Interviewer: An arginine stands out among the largely hydrophobic side chains of this site on NrdR, a transcriptional repressor from Clostridium botulinum. Facing it is a 63-residue minibinder.

Target sequence, possibly a single domain: MKCPFCNFEESKVVDSRATDDNTTIRRRRECLNCNKRYTTYEKIEDFPVLVVKKDLTRENFNKEKIINGLIIACQKRPVSRKQIEDIAYEIEKSISNRMVTEIASKDIGEMIMDKLKQVDEISYVRFASVYRQFKDINTFLEEIKNLVVN

Starting binder: QSIIEILLDLLEFHSDKLSEENKKAVKELSELVDNTDDEKTIKIIEERLKILLKIIIEEIKKA

Structure prediction before any mutation:
């Protein structure tokens, strides 16, 4: 790493500490040429995932968008904020583990519905009514009947 | 969860897509369900709720 004082490219690390949120390592470095000290920060490089929407436009993956959609679907339902955040975290983790640069918005919607169905069936039906494009009401009613029977 | 309970919940959740007349119809059907034991009446109410839900589904498709 180039020294900011003399441009010499070799230094030694004399102290390392995680920042308050544990996402960054703060390092104190000493130049091997001029002995002056300076501070650097190290972060994990992350590759952004793009969400491919129905119209083929792209936007950055954003966990907060999932959380906001879940808050709407779960209004007045016995679903805690923690449960909503856990669903969004698990989906984010699943997408990251795929090691992909792009994911279809439809696939994210199906992941959300799979999680919601296990948490609250009413919230699942509300979400499905917005995110699936049922060609007719009979298809949608069949989905509802499957939830009710047992 | 009965199908009527799910239908009523969806109609309330999407109430912004209903006319004032149809919102009133949903409320009246909800009250009628609470006050009747007659199976024929309940089935008629269910069919009315399905018609109202169809309106919502068509409005969502337009968006």
């Amino acid at each position: 790493m180039k020294c900011p004082f003399c441009n010499f490219e070799e230094s030694k690390v004399v102290d390392s500490r995680a920042t308050d949120d544990n996402t960054t390592i703060r390092r104190r470095r000493e130049c091997l040429n001029c002995n002056k000290r300076y501070t650097t920060y190290e972060k994990i490089e992350d590759f952004p995932v793009l969400v491919v929407k129905k119209d083929l436009t792209r936007e950055n993956f954003n966990k907060e968008k999932i959380i906001n959609g879940l808050i709407i679907a779960c209004q007045k339902r016995p679903v805690s904020r923690k449960q909503i955040e856990d669903i969004a975290y698990e989906i984010e983790k699943s997408i990251s583990n795929r090691m992909v640069t792009e994911i279809a918005s439809k696939d994210i919607g199906e992941m959300i519905m799979d999680k919601l169905k296990q948490v609250d069936e009413i919230s699942y039906v509300r979400f499905a009514s917005v995110y699936r494009q049922f060609k007719d009401i009979n298809t949608f009613l069949e989905e509802i009947k499957n939830l009710v029977v047992n | 969860q009965s199908i009527i309970e799910i239908l009523l919940d969806l109609l309330e959740f999407h109430s912004d897509k209903l006319s004032e007349e149809n919102k009133k119809a949903v409320k009246e059907l909800s009250e009628l369900v609470d006050n009747t034991d007659d199976e024929k009446t309940i089935k008629i109410i269910e069919e009315r709720l399905k018609i109202l839900l169809k309106i919502i589904i068509e409005e969502i498709k337009k968006a």

How do they meet?

Designer: That arginine is the target's R126, and the binder approaches with helices 1 and 3. Residues numbered up to 63 here are the binder's, and higher ones are the target's. Every structure and binding effect we discuss is computed, with nothing measured.

Interviewer: The starting design is our first baseline. In helix 1, F13 rests against I72, A73 and R126; in helix 3, L53 meets I137 and F140. What do the replacements F13R and L53F do?

Designer: The mutant is a much poorer predicted binder, with no reliable placement on the target. Arginine brings positive charge near R126, and phenylalanine may crowd F140. Either could be responsible.

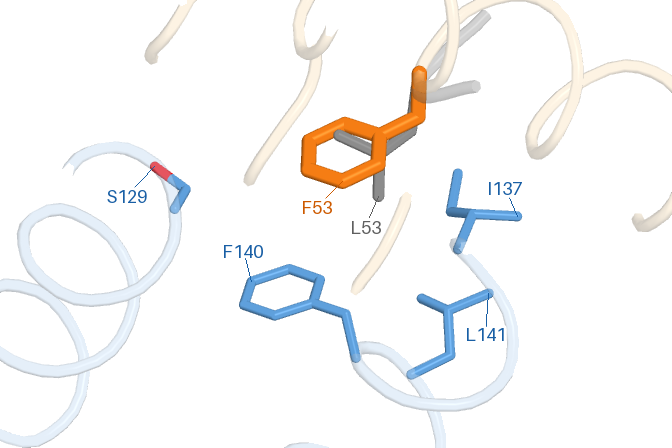
L53F beside target S129, I137, F140 and L141, with the old side chain gray, the new one orange and target residues blue. In every panel, a dashed line is a polar contact in that particular model; the description keeps to bonds found in a majority of the models.

Interviewer: Also in helix 1, I3 grazes I144, K145 and V148, while D9 touches I122 and forms a salt bridge with R126. What about I3E with D9S?

Designer: It ranks far lower, and its position is uncertain. Serine cannot supply the charge that pairs with R126, a plausible cause, though I3E may contribute.

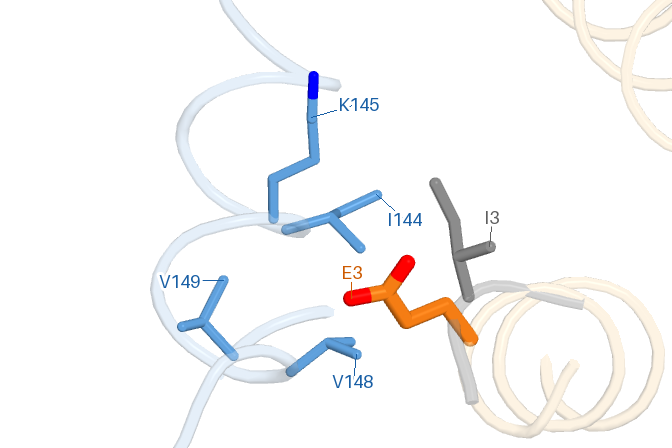
I3E laid onto the baseline's pose, near target I144, K145, V148 and V149.

Interviewer: And D9V with L53R, changing that salt-bridging aspartate and the leucine against I137 and F140?

Designer: Again a much poorer predicted binder, without a dependable pose. Valine removes a charge beside R126 and arginine adds one to a nonpolar patch, so both probably mismatch their surroundings.

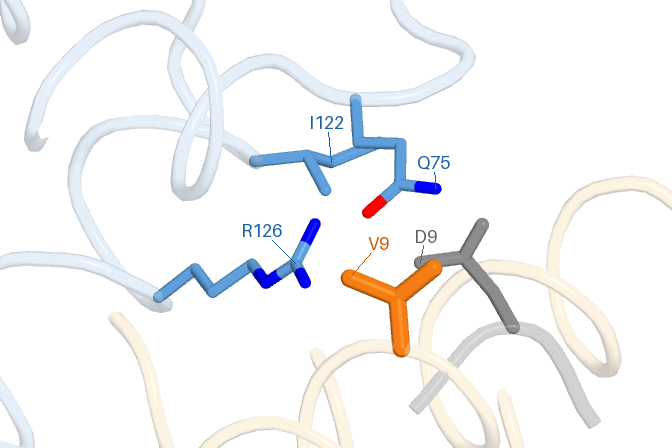
D9V with target Q75, I122 and R126.

Interviewer: I6 in helix 1 leans on I144, and I60 in helix 3 brushes S129 and V130. How do I6N and I60K fare?

Designer: They rank far below the baseline. N6 hydrogen-bonds to E121 and still meets I144, and K60 bonds to the S129 backbone. However, L10 loses R126, I57 trades F140 for F134, and K61 loses its bond to K135. The new polar contacts apparently fail to repay the disturbed packing.

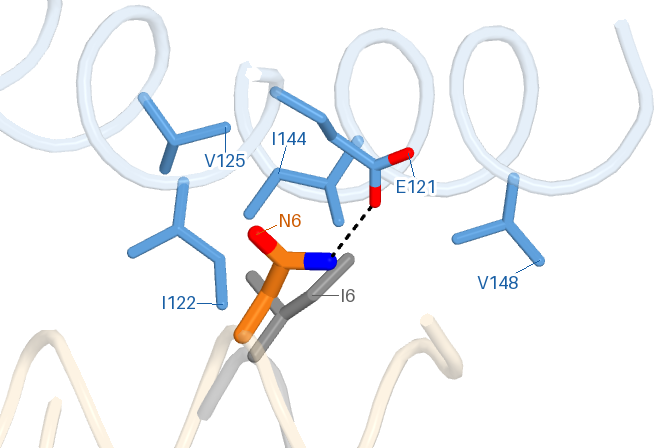
I6N among target E121, I122, V125, I144 and V148.

Interviewer: Suppose I6W is paired with L10F. I6 meets I144, and L10, a turn along, sits against V125, R126 and F140.

Designer: That mutant is a far poorer predicted binder and finds no convincing pose. Large rings on neighboring turns may hold helix 1 away from the target.

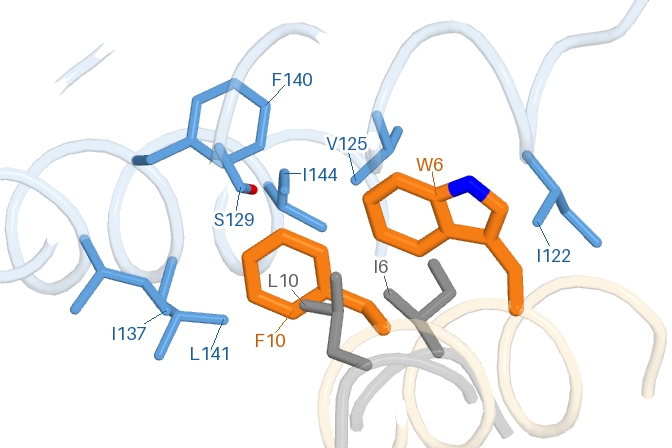
L10F and I6W with nearby target residues including V125, F140 and I144.

Interviewer: H14 in helix 1 hydrogen-bonds to S129, while S19, in a loop, has no lasting target contact. What follows from H14N and S19T?

Designer: The ranking falls steeply. Yet N14 keeps the bond to S129 and T19 stays clear of the target, so the contacts don't explain it.

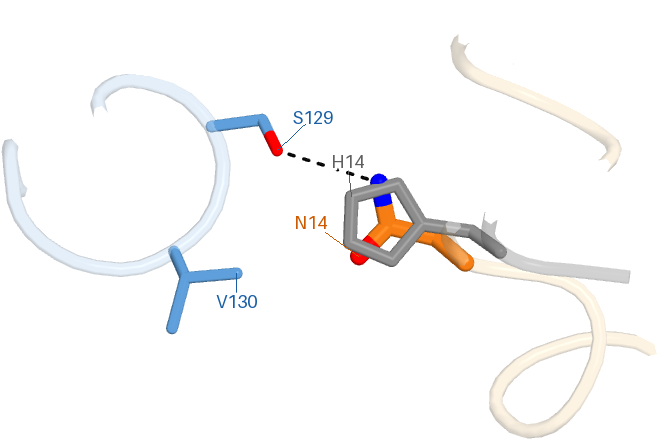
H14N next to target S129 and V130.

Interviewer: On helix 3, K50 touches L141 and K54 touches I137. What happens with K50W and K54I?

Designer: The pair ranks much lower. W50 spreads over L141, I144 and K145, while I54 only skims I137. Contacts with V148 and F134 appear elsewhere, but L53 loses I137 and F140, and L10 loses R126. The bulky tryptophan may shift the helix off its seat.

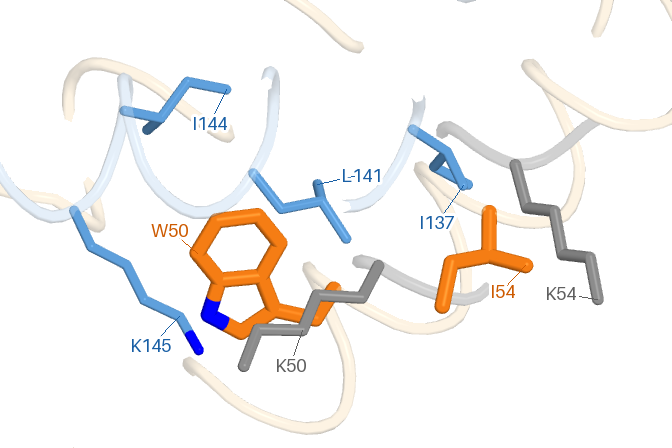
K50W and K54I facing target I137, L141, I144 and K145.

Interviewer: Now D9S with F13W, where D9 pairs with R126 and F13 meets I72, A73 and R126?

Designer: This is a much poorer predicted binder, with no settled placement. Tryptophan stays aromatic but may be too large, and the salt bridge is no longer possible, so the causes can't be separated.

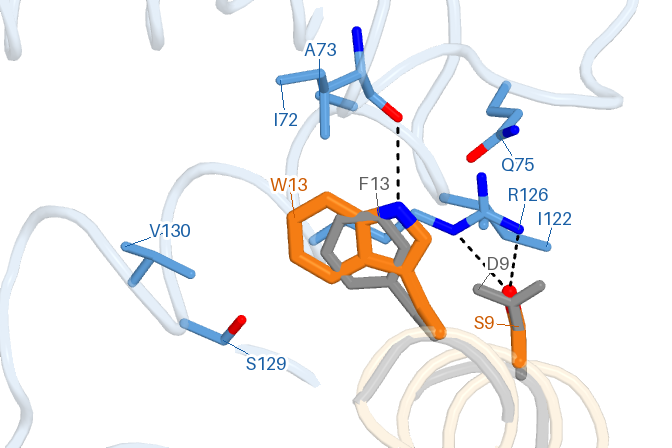
F13W and D9S near target I72, A73, I122 and R126.

Interviewer: L10 contacts V125, R126 and F140. K61, in helix 3, touches K135 and hydrogen-bonds to the backbone of F134 and K135. What of L10I with K61E?

Designer: It ranks lower, though less drastically. I10 keeps leucine's partners, whereas E61 hardly reaches K135. Glutamate cannot donate hydrogen bonds to backbone carbonyls as lysine can, which may account for the drop.

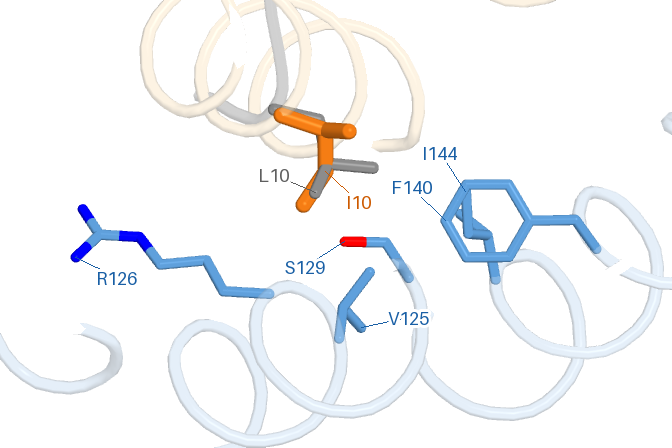
L10I among target V125, R126, S129, F140 and I144.

Interviewer: Q1, at the binder's flexible tip, touches I122, and I57 in helix 3 touches F140. How about Q1H and I57L?

Designer: The mutant is a better predicted binder, and both replacements enter the baseline. H1 and L57 keep the same partners, while K61 stops resting against K135. Leucine generally suits helices better than isoleucine, but the contacts offer no clear explanation.

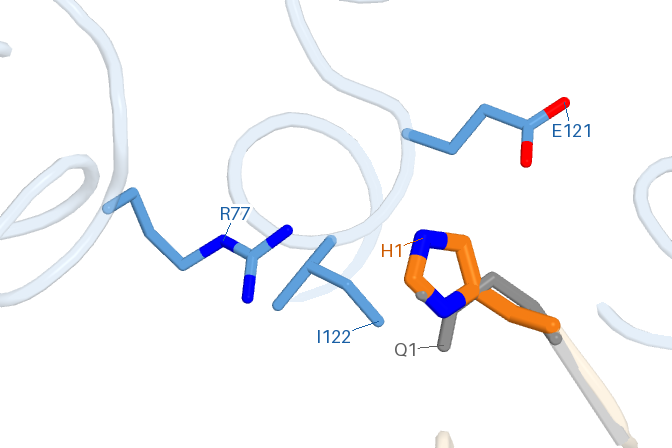
Q1H beside target R77, E121 and I122.

Interviewer: In this baseline I6 reaches I122, V125 and I144, and L10 still meets V125, R126 and F140. What do I6V and L10M give?

Designer: A far lower ranking. M10 retains those partners, but the shorter V6 keeps only I144. Being hydrophobic seems insufficient here, where length and shape probably count too.

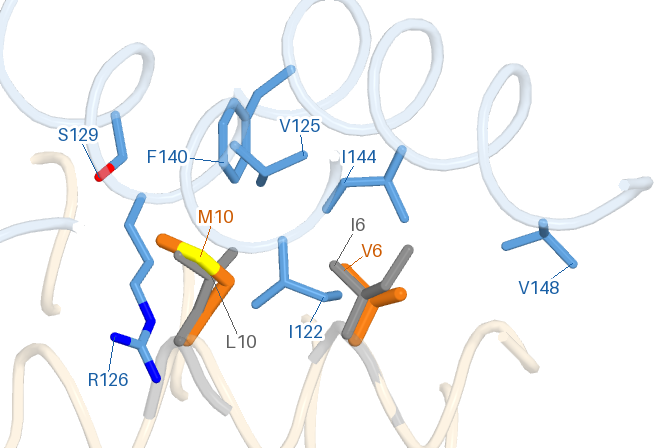
L10M and I6V with target residues including I122, V125, F140 and I144.

Interviewer: Take I3W with L10Q. I3 now lies against I144, and L10 against V125, R126 and F140.

Designer: Together they make a much poorer predicted binder whose pose is unresolved. Glutamine would put a polar amide between V125 and F140, likely a costly burial, though tryptophan could also interfere.

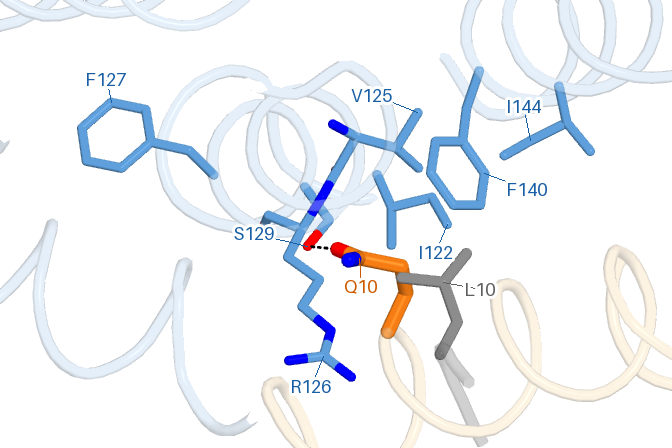
L10Q surrounded by target residues including V125, R126 and F140.

Interviewer: What if the salt-bridging D9 and F13, the ring against I72, A73 and R126, change through D9Q and F13E?

Designer: The mutant ranks far lower and cannot be placed reliably. Moving the negative charge one turn along apparently doesn't substitute for an aspartate at R126 plus a ring covering I72 and A73.

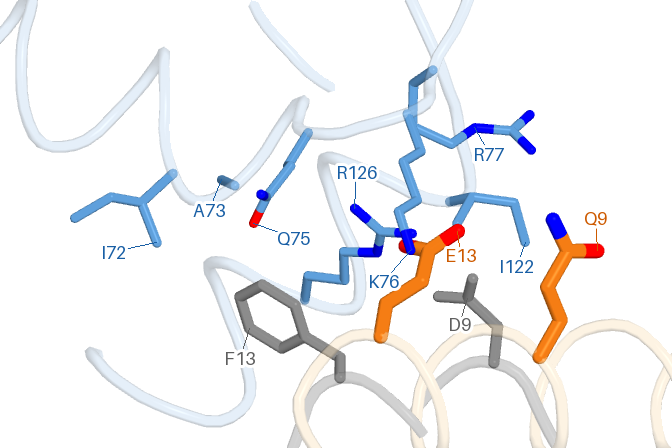
F13E and D9Q laid onto the baseline's pose, near target I72, A73, I122 and R126.

Interviewer: And D9L with L57N, given that D9 meets I122 and R126, and L57 meets F140?

Designer: The result is a far poorer predicted binder, with no trustworthy pose. Leucine offers R126 no charge, and asparagine offers F140 little nonpolar surface, so both helices may lose their hold.

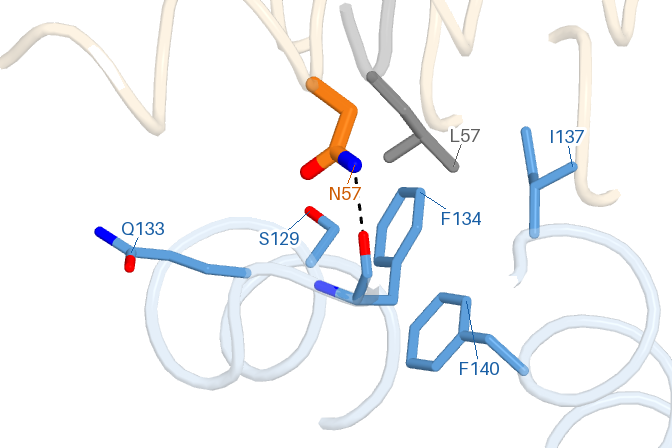
L57N near target S129, Q133, F134, I137 and F140.

Interviewer: L57 contacts F140, and K61 currently bonds to the F134 backbone. Where do L57F and K61R land?

Designer: They rank higher, and both are carried into the baseline. F57 reaches F134, I137 and F140, while R61 lies along K135 and bonds to its backbone. H1 gains a backbone hydrogen bond with V149, I3 moves from I144 to V148, and I6 loses V125. The ring probably fills the hydrophobic patch more fully and arginine's reach may suit the target's loop, but neither earns the credit alone.

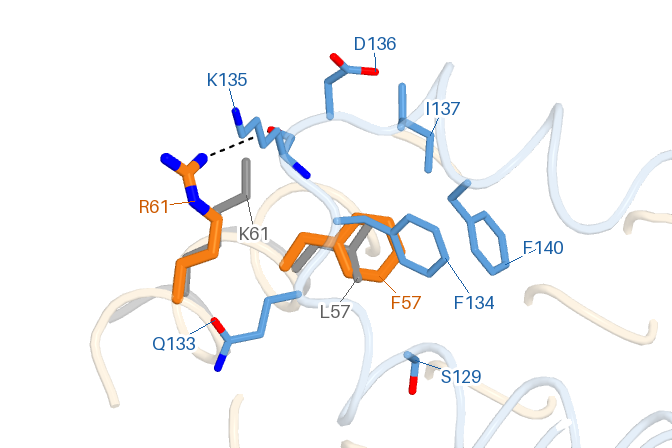
L57F and K61R with target residues including F134, K135, I137 and F140.

Interviewer: With I3 on V148 and K54 on I137, what comes of I3Q and K54A?

Designer: The ranking is essentially unchanged, so the baseline stays. Q3 still touches V148, and A54 has no regular contact. Both positions seem peripheral enough to tolerate these replacements.

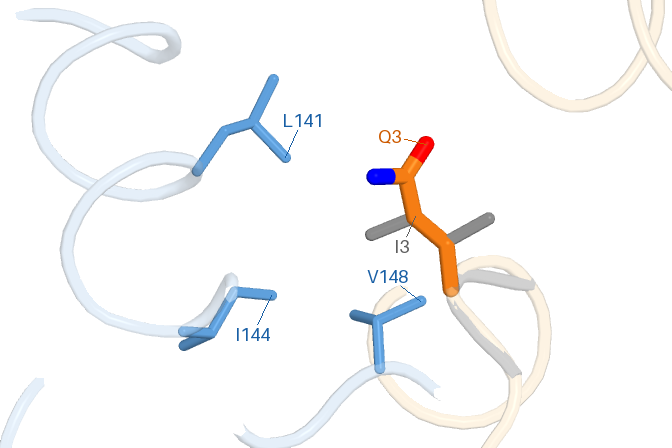
I3Q alongside target L141, I144 and V148.

Interviewer: Consider I6T and D9N, with I6 against I144, and D9 against I122 and paired with R126.

Designer: This mutant ranks much lower. T6 meets V125 and I144, and N9 keeps I122 but only hydrogen-bonds to R126. I3 gains I144 and K145, while H1 loses E121, I122 and V149. Asparagine nearly matches aspartate's shape, which hints that charge matters, although threonine's polarity may also hurt.

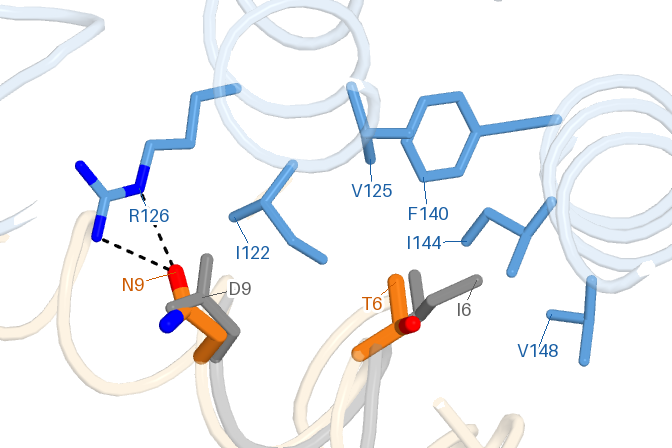
I6T and D9N near target I122, V125, R126 and I144.

Interviewer: F13 covers I72, A73 and R126, and F57 covers F134, I137 and F140. What about F13L with F57A?

Designer: That is a much poorer predicted binder, lacking any firm placement. Both replacements remove a ring, probably leaving hydrophobic surface underfilled beneath each helix.

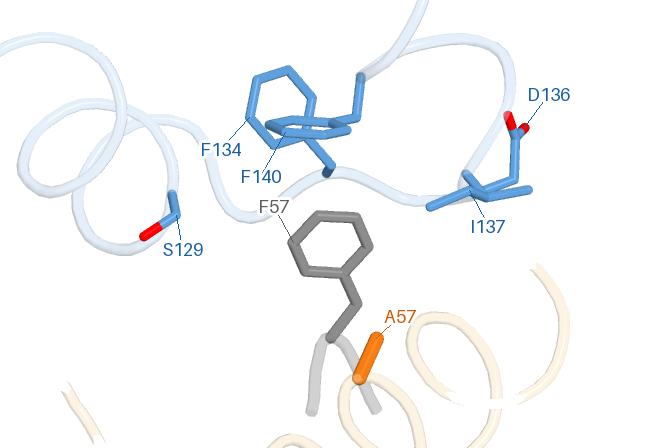
F57A laid onto the baseline's pose, by target S129, F134, D136, I137 and F140.

Interviewer: H1 touches E121 and I122 and bonds backbone to backbone with V149, while D9 meets I122 and R126. How do H1Q and D9S compare?

Designer: They rank far lower. Q1 keeps I122 and V149 but not E121, and S9 makes just a hydrogen bond to R126. E12 gains a salt bridge with K76, and K50 loses I137. The missing charge at position 9 is again the likely cause, though H1Q may share the blame.

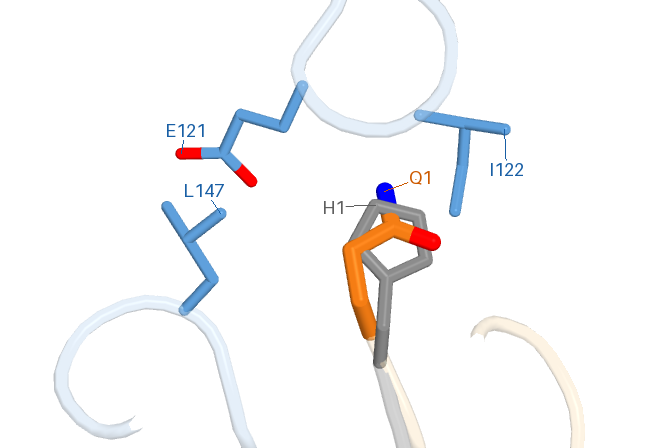
H1Q near target E121, I122 and L147.

Interviewer: Which design comes out best overall?

Designer: The one carrying Q1H, I57F and K61R. It is a far better predicted binder than the start, and its interface is modelled with confidence.

Final binder: HSIIEILLDLLEFHSDKLSEENKKAVKELSELVDNTDDEKTIKIIEERLKILLKIIFEEIRKA

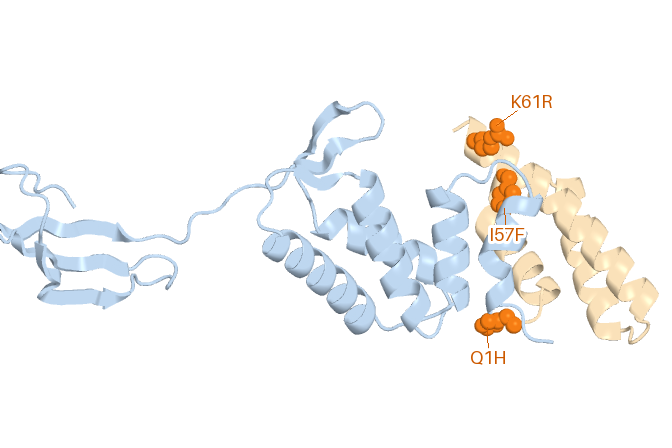
The final complex, with the target pale blue, the binder pale orange and side chains that differ from the start as orange spheres.

Interviewer: So what does this target want from a binder?

Designer: On helix 1, the predictions favor aspartate at 9 to pair with R126, and phenylalanine at 13 over I72 and A73. Isoleucine at 6 and leucine at 10 supply closely fitting hydrophobic contacts with I144, V125 and F140. Histidine is favored at 14 beside S129, and at 1 near E121 and I122.

On helix 3, they favor leucine at 53 and a large hydrophobic residue at 57, preferably phenylalanine, against F134, I137 and F140. Position 61 seems to want a long, positive hydrogen-bond donor for the backbone around K135. Positions 3 and 54 allow some freedom.

Replacements always come in pairs here, so each preference is an inference. Still, the predictions argue against neutralizing position 9, changing the ring at 13, making 61 acidic, putting polar side chains at 6, 10, 53 or 57, or adding bulk at 6, 10, 50 or 53.